Nanobody substitutions against ribonuclease P protein component 2

The target is ribonuclease P protein component 2 from Archaeoglobales, a subunit of the enzyme that trims precursor tRNAs. The binding site is largely helical and bordered by loops.

Target sequence: MKGLPPSLRRRYRYIAFEVISECKLNGSKLFEVFKETMLSLFGEMKPLGLELKYFDGRRGILRCYREALKDVKFGLNLVSNVENSRVVVVILGVGGTIKSCLRKFIGR

Starting nanobody (VHH) sequence: QVQLVESGGGLVQPGGSLRLSCVDSRSSDNIIVRNWYRQAPGKERELVAALFSDGKTGYADSVKGRFTISRDNAKNTVYLQMRDLKPEDTAVYYCNLYIRGEGPNRPWGQGTQVTVSS

This is the structural model for those sequences.
Amino acid sequence: MKGLPPSLRRRYRYIAFEVISECKLNGSKLFEVFKETMLSLFGEMKPLGLELKYFDGRRGILRCYREALKDVKFGLNLVSNVENSRVVVVILGVGGTIKSCLRKFIGR
Amino acid sequence: QVQLVESGGGLVQPGGSLRLSCVDSRSSDNIIVRNWYRQAPGKERELVAALFSDGKTGYADSVKGRFTISRDNAKNTVYLQMRDLKPEDTAVYYCNLYIRGEGPNRPWGQGTQVTVSS
Repeated sequence: MKGLPPSLRRRYRYIAFEVISECKLNGSKLFEVFKETMLSLFGEMKPLGLELKYFDGRRGILRCYREALKDVKFGLNLVSNVENSRVVVVILGVGGTIKSCLRKFIGR
Repeated sequence: QVQLVESGGGLVQPGGSLRLSCVDSRSSDNIIVRNWYRQAPGKERELVAALFSDGKTGYADSVKGRFTISRDNAKNTVYLQMRDLKPEDTAVYYCNLYIRGEGPNRPWGQGTQVTVSS
């Protein structure tokens, strides 16, 4: 299996978050809003590495590149609507692995 | 797409103030966010401030507490009030906006030069 040396590989960070909303939200629609928010702020100026790794309708884990963590957190704090519902995104914490974030912030 | 015209730059001493203006010819409910960016020579363009259509704002850490973004809808103008200017704020400043369904406005405006030097 071929891969980049560790010094050249991009490293990920995992943001655990909660969405405060009147109803449970669809994960793919939430992720679309996250992506549009980031595009609207940062455009295509830099790769962010976004992927929604977990979402149960209220809490989730968003992957991004380590280098993009500050920008992605900035954008998450500005999300205000999903599927015509007012929302607030609260960052619960950041981890280096999905497993760590699930254990520490989601309780799985 | 809209025409973006930045103005208000100039040469100021450290600690000084400037107010940048950006006139966009489009008054539309489709605009999601209006942003200010800056680009110093040899560096990548970076986000400085954002004003969403619902009134939420965000600022780069390097300018928090010193810069304020605002808009006058009657004049189709977005402003960047800059206070306590520092040499590291020297850059060409650009505004842009993101349009729902279309993306970021293209082309970019020409920008306005801000130079902070004694």

Numbering is sequential along each chain and follows no antibody scheme. The target's helices contribute Glu36, Leu39, Ser40, Leu41, Phe42, Phe74, Asn77 and Leu78 to the site, and its loops add Val79, Ser80, Asn81 and Arg86. All structures and effects on binding here are computational predictions, not measurements. Each mutant is made from and compared with the incumbent, the best design so far.

1. Y98L replaces a CDR3 tyrosine that rests against the target's Glu36, Leu39 and Ser40. Predicted binding is much weaker. The mutant has no reliable placement on the target, so its contacts are unknown, but leucine probably cannot cover the stretch of helix that the ring spans.

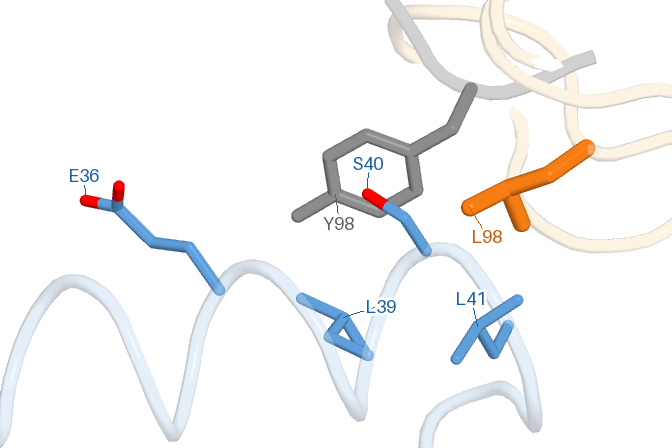
Y98L beside target Glu36, Leu39, Ser40 and Leu41, with the old side chain gray, the new one orange and target residues blue. These views use one predicted model apiece and draw its polar contacts as dashes; only those that persist from model to model count as bonds in the text.

2. N35S shortens a CDR1 asparagine that hydrogen-bonds to the backbone of target Ser40. This is expected to hurt badly, and the modelled complex becomes uncertain. Serine can also donate a hydrogen bond, but it may be too short to reach the same partner.

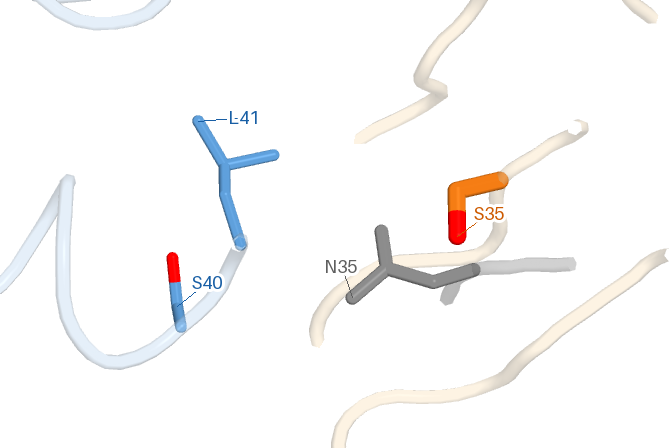
N35S with target Ser40 and Leu41.

3. Y98Q puts a flexible amide in place of the ring lying on target Glu36, Leu39 and Ser40. Predicted binding is far weaker, with no dependable binding geometry. A polar replacement does no better than a hydrophobic one, which suggests that tyrosine's broad, flat shape matters.

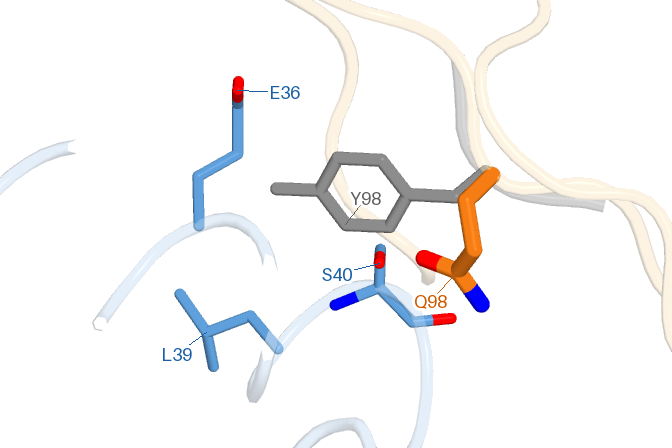
Y98Q with target Glu36, Leu39 and Ser40.

4. I32L moves the branch point of a CDR1 side chain that leans on target Glu36. The substitution is expected to help, and this mutant becomes the incumbent. Leu32 leans on the same glutamate, so the contacts do not explain the gain.

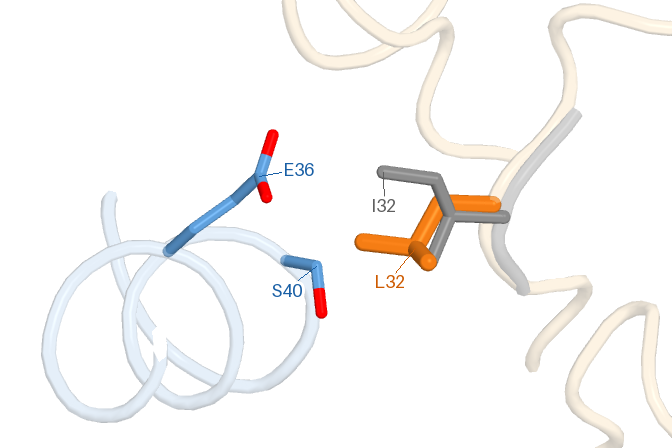
I32L near target Glu36 and Ser40.

5. R100N removes a positive charge from CDR3, at a residue with no persistent target contact in this incumbent. Predicted binding is weaker. Asn100 has no persistent contact either. Lost attraction to the nearby acidic Glu36 of the target is a possible cause.

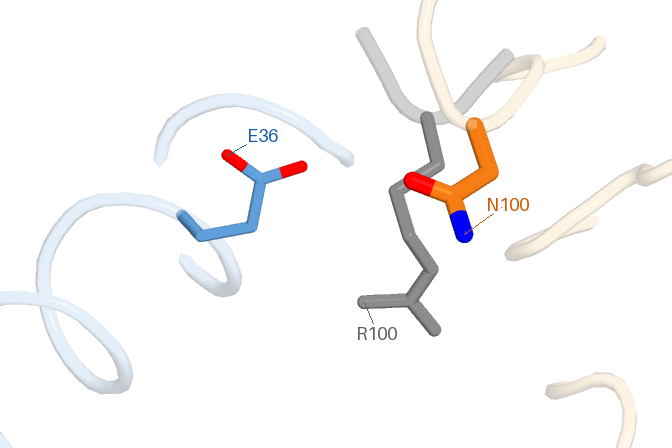
R100N near target Glu36.

6. R106E reverses the charge of a CDR3 arginine that forms a salt bridge with target Glu44. The reversal is expected to hurt greatly, and the nanobody can no longer be placed with confidence. The likely reason is that an attractive pair becomes two carboxylates that repel each other.

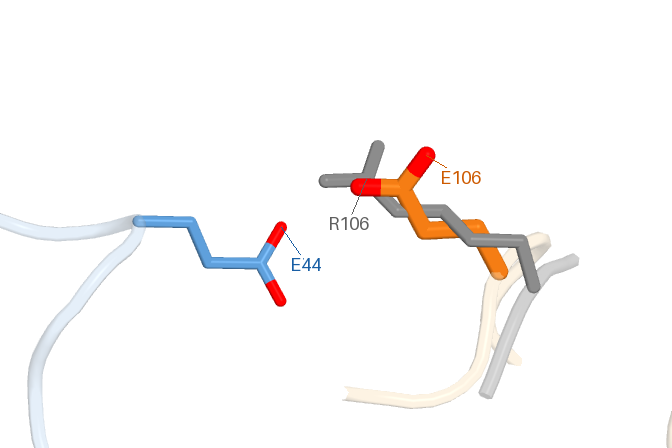
R106E with target Glu44.

7. Y59F takes the hydroxyl off a CDR2 tyrosine that only grazes target Phe74. Predicted binding is much weaker, and the mutant's position on the target is unresolved. So light a contact does not account for so large a loss.

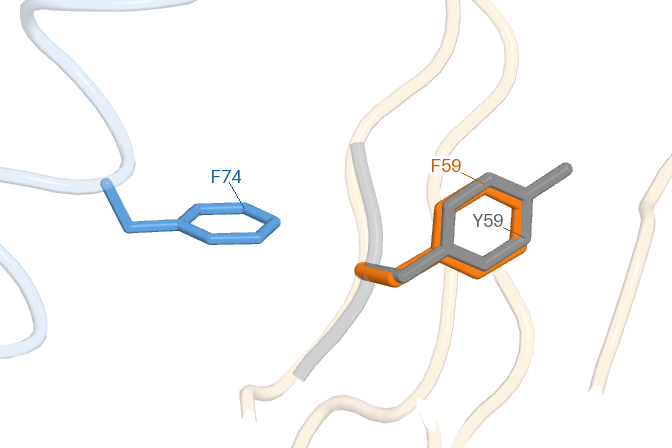
Y59F beside target Phe74.

8. F52L trades a CDR2 ring that sits against target Leu41 and Leu78 for a smaller aliphatic side chain. The trade is expected to hurt substantially. Leu52 still meets target Leu78 but no longer reaches Leu41, so it probably gives up packing without offering another interaction in return.

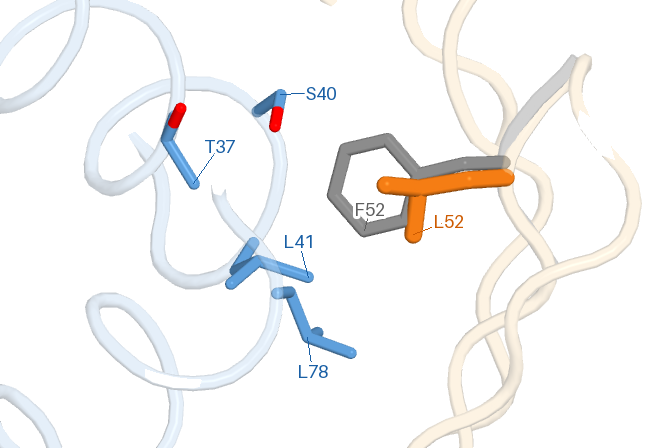
F52L among target Thr37, Ser40, Leu41 and Leu78.

9. T57E brings a longer, charged side chain to a CDR2 position that brushes target Leu78. Predicted binding is far weaker, and no trustworthy arrangement of the complex emerges. One plausible cost is stripping water from a carboxylate next to a hydrophobic surface.

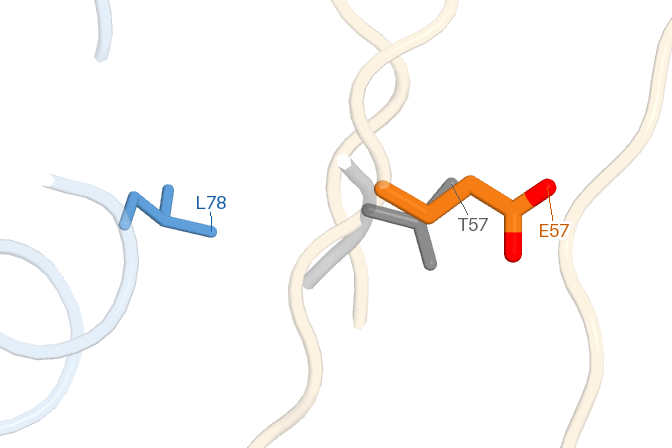
T57E beside target Leu78.

10. L32H places an imidazole where the incumbent's leucine contacts target Glu36. Predicted binding is about the same, and Leu32 stays. His32 makes only a glancing contact with target Ser40, while the binder's Pro104 gains packing against target Leu39. These shifts may offset each other, or the contact with Glu36 may be worth little.

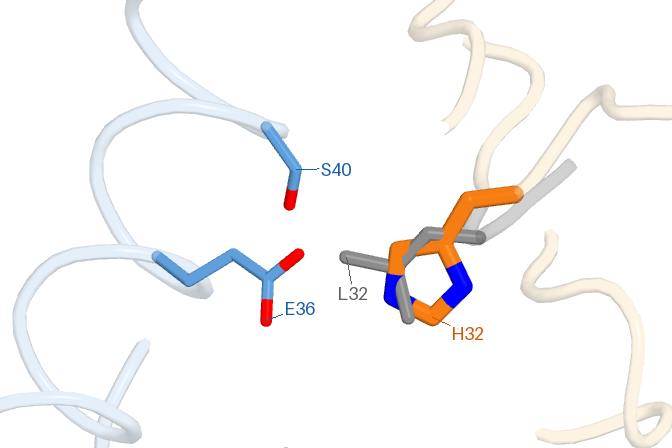
L32H near target Glu36 and Ser40.

11. Y98D swaps the tyrosine covering target Glu36, Leu39 and Ser40 for a short acid. This is expected to hurt severely, and the binding geometry becomes unreliable. Repulsion from Glu36 could contribute, but loss of the ring is the simpler explanation, since leucine and glutamine also fare poorly.

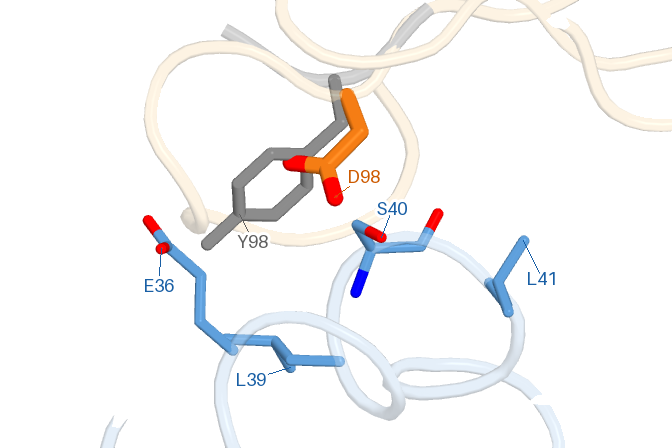
Y98D with target Glu36, Leu39, Ser40 and Leu41.

12. V33F enlarges a CDR1 valine that nestles against target Ser40. Predicted binding is much weaker, with no well-defined placement for the mutant. Valine probably fills a tight space, where a phenyl ring would push the two surfaces apart.

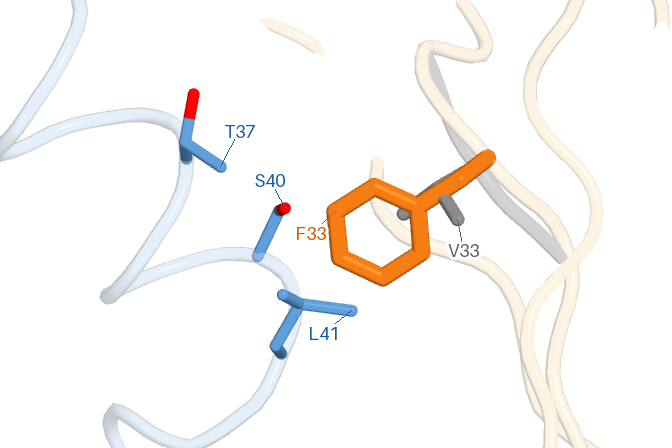
V33F with target Thr37, Ser40 and Leu41.

13. F52N substitutes a small amide for the ring that contacts target Leu41 and Leu78. Predicted binding is stronger, and the mutant becomes the incumbent, carrying both I32L and F52N. Asn52 keeps packing against target Leu78 and hydrogen-bonds to its backbone and to target Ser80. The binder's Ala50 now settles against target Phe74 and Leu78, and its Asp54 against Ser80. Leucine and asparagine both forfeit the Leu41 contact, but asparagine appears to repay the loss with polar bonds and a closer fit of CDR2.

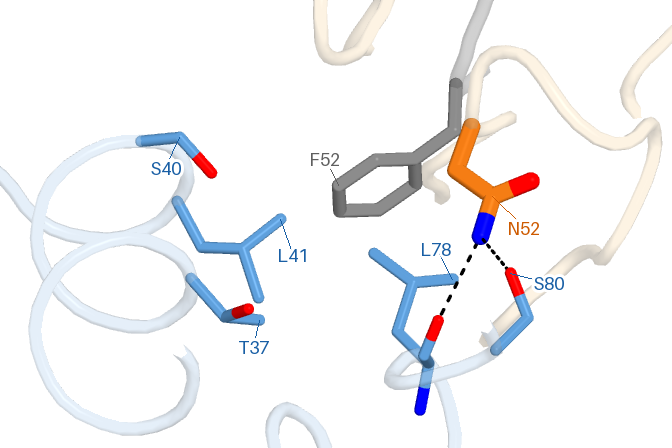
F52N among target Thr37, Ser40, Leu41, Leu78 and Ser80.

14. N35L replaces the amide bonded to the backbone of target Ser40 with a hydrophobic group of similar size. It is expected to hurt considerably. Leu35 lies against target Leu41 but cannot make the hydrogen bond. The binder's Val33 loses contact with target Ser40, and its Ala50 with target Leu78. New packing of binder Lys56 against target Asn77 and a salt bridge from binder Asp61 to target Lys70 do not compensate. Taken with N35S, this suggests that the position needs both asparagine's reach and its polarity.

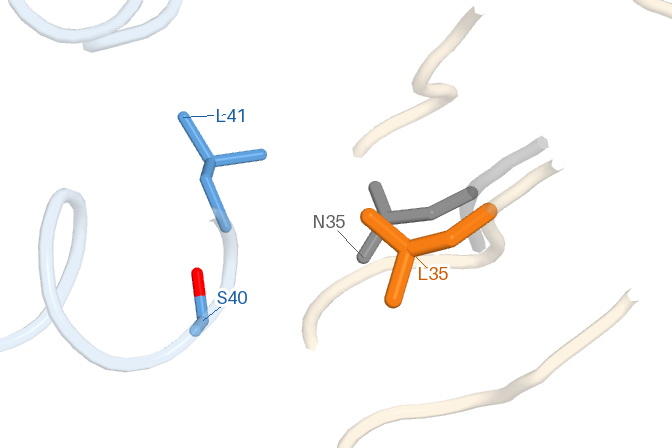
N35L with target Ser40 and Leu41.

15. T57V exchanges a hydroxyl for a methyl on the threonine that skims target Leu78. Predicted binding is essentially unchanged, so the incumbent stands. Val57 touches Leu78 just as lightly. The hydroxyl seems dispensable, and glutamate's penalty more likely comes from its charge or length.

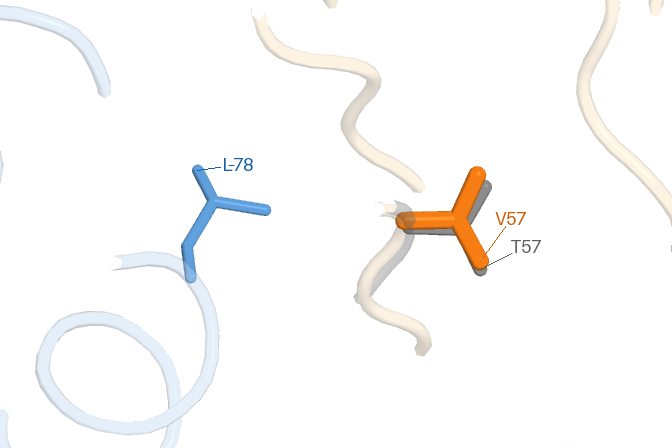
T57V beside target Leu78.

16. L32G removes the side chain that rests on target Glu36. The expected effect on binding is neutral, and Leu32 is kept. Gly32 has no lasting target contact. The binder's Arg100 loses the salt bridge it makes with Glu36 in this incumbent, while its Tyr98 gains a hydrogen bond and packing with that glutamate. As with histidine, other binder residues may be making up the difference.

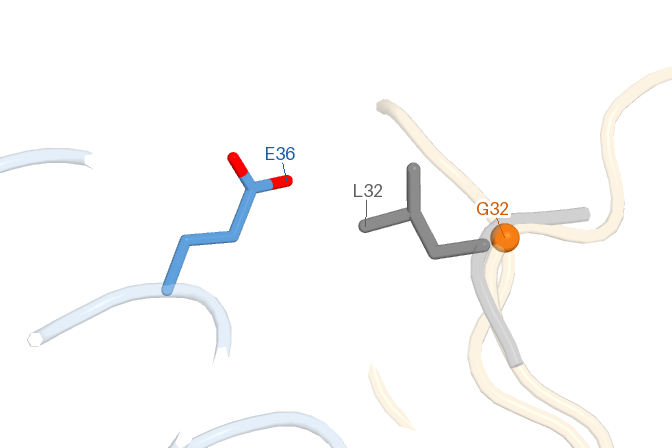
L32G near target Glu36.

17. Y59M puts a flexible thioether in place of the tyrosine at the edge of target Phe74. Predicted binding holds about level, and the incumbent remains. Met59 makes similarly faint contact. Neither ring nor hydroxyl looks essential here, which leaves the Y59F result unexplained, although that mutant comes from an earlier incumbent.

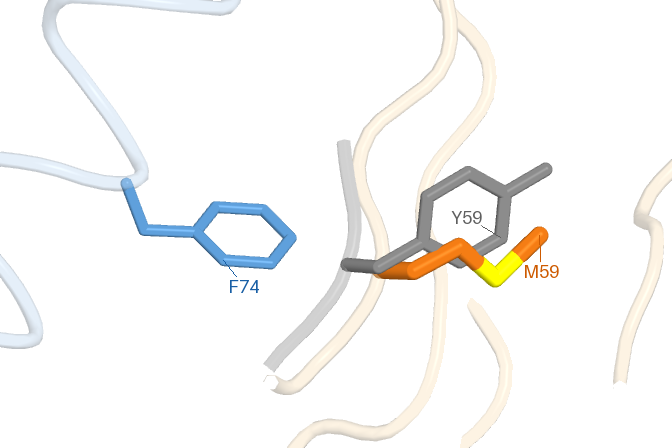
Y59M beside target Phe74.

18. K56R alters a CDR2 lysine that hydrogen-bonds to the backbone of target Asn77 and lies along Leu78. It is expected to make little difference to binding and is not carried forward. Arg56 packs against target Leu78 and Ser80 and bonds to the backbones of Val79 and Val87 instead. The two arrangements appear to be worth about the same, despite arginine's wider set of contacts.

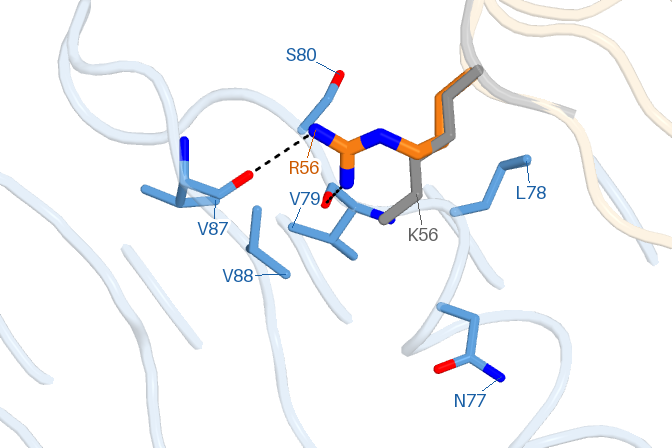
K56R with target Asn77, Leu78, Val79, Ser80, Val87 and Val88.

19. R100Y replaces the arginine that forms a salt bridge with target Glu36 with a neutral aromatic residue. Predicted binding is weaker, so Arg100 stays. Tyr100 rests against Glu36 but cannot pair with its charge. Since asparagine also loses ground, the positive charge is probably what counts.

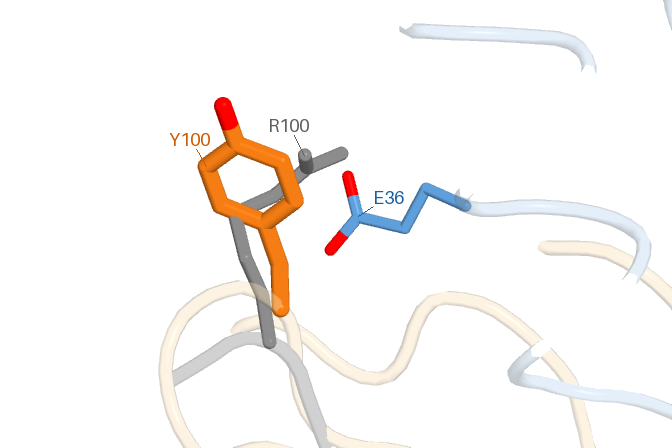
R100Y near target Glu36.

The best design overall is mutant 13, which carries I32L and F52N. Its predicted binding is much stronger than that of the starting nanobody, and its interface is modelled with confidence.

Final sequence: QVQLVESGGGLVQPGGSLRLSCVDSRSSDNILVRNWYRQAPGKERELVAALNSDGKTGYADSVKGRFTISRDNAKNTVYLQMRDLKPEDTAVYYCNLYIRGEGPNRPWGQGTQVTVSS

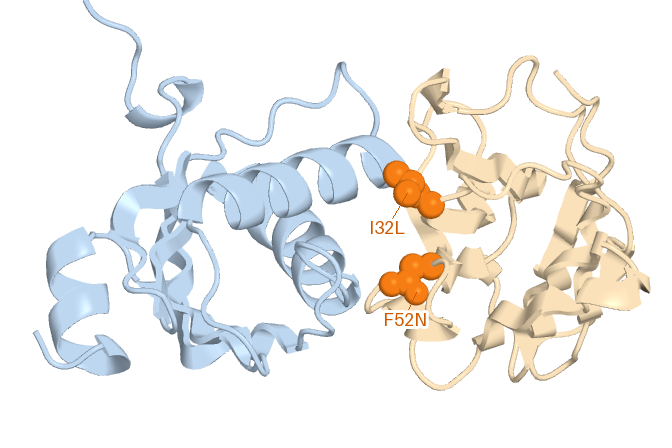
The final complex, with the target pale blue, the binder pale orange and the side chains from I32L and F52N as orange spheres.

The predictions favor a binder that combines close packing with hydrogen bonds to the target's backbone. Along the target's stretch from Glu36 to Phe42, they favor a broad ring at binder position 98, a compact valine at 33 and an asparagine at 35 that reaches the backbone of target Ser40. The binder's framework also takes part, though it is untested: Tyr37 bonds to the backbone of target Leu41, and Leu47 sits against target Leu41, Phe42 and Phe74. Arginine is preferred at binder positions 100 and 106, probably to complement target Glu36 and Glu44, although only the Arg100 salt bridge appears in the final interface.

Around target Leu78 and Ser80, the predictions favor a small hydrogen-bonding amide at binder position 52, supported by Ala50, Asp54 and either lysine or arginine at 56. The binder's lighter contacts allow some freedom. Leucine is preferred to isoleucine at 32, with histidine and glycine comparable to leucine, and valine is tolerated at 57 and methionine at 59. The binder changes to avoid are losing the ring at 98, adding bulk at 33, shortening Asn35 or making it nonpolar, neutralizing Arg100, reversing the charge of Arg106, and placing leucine at 52, glutamate at 57 or phenylalanine at 59.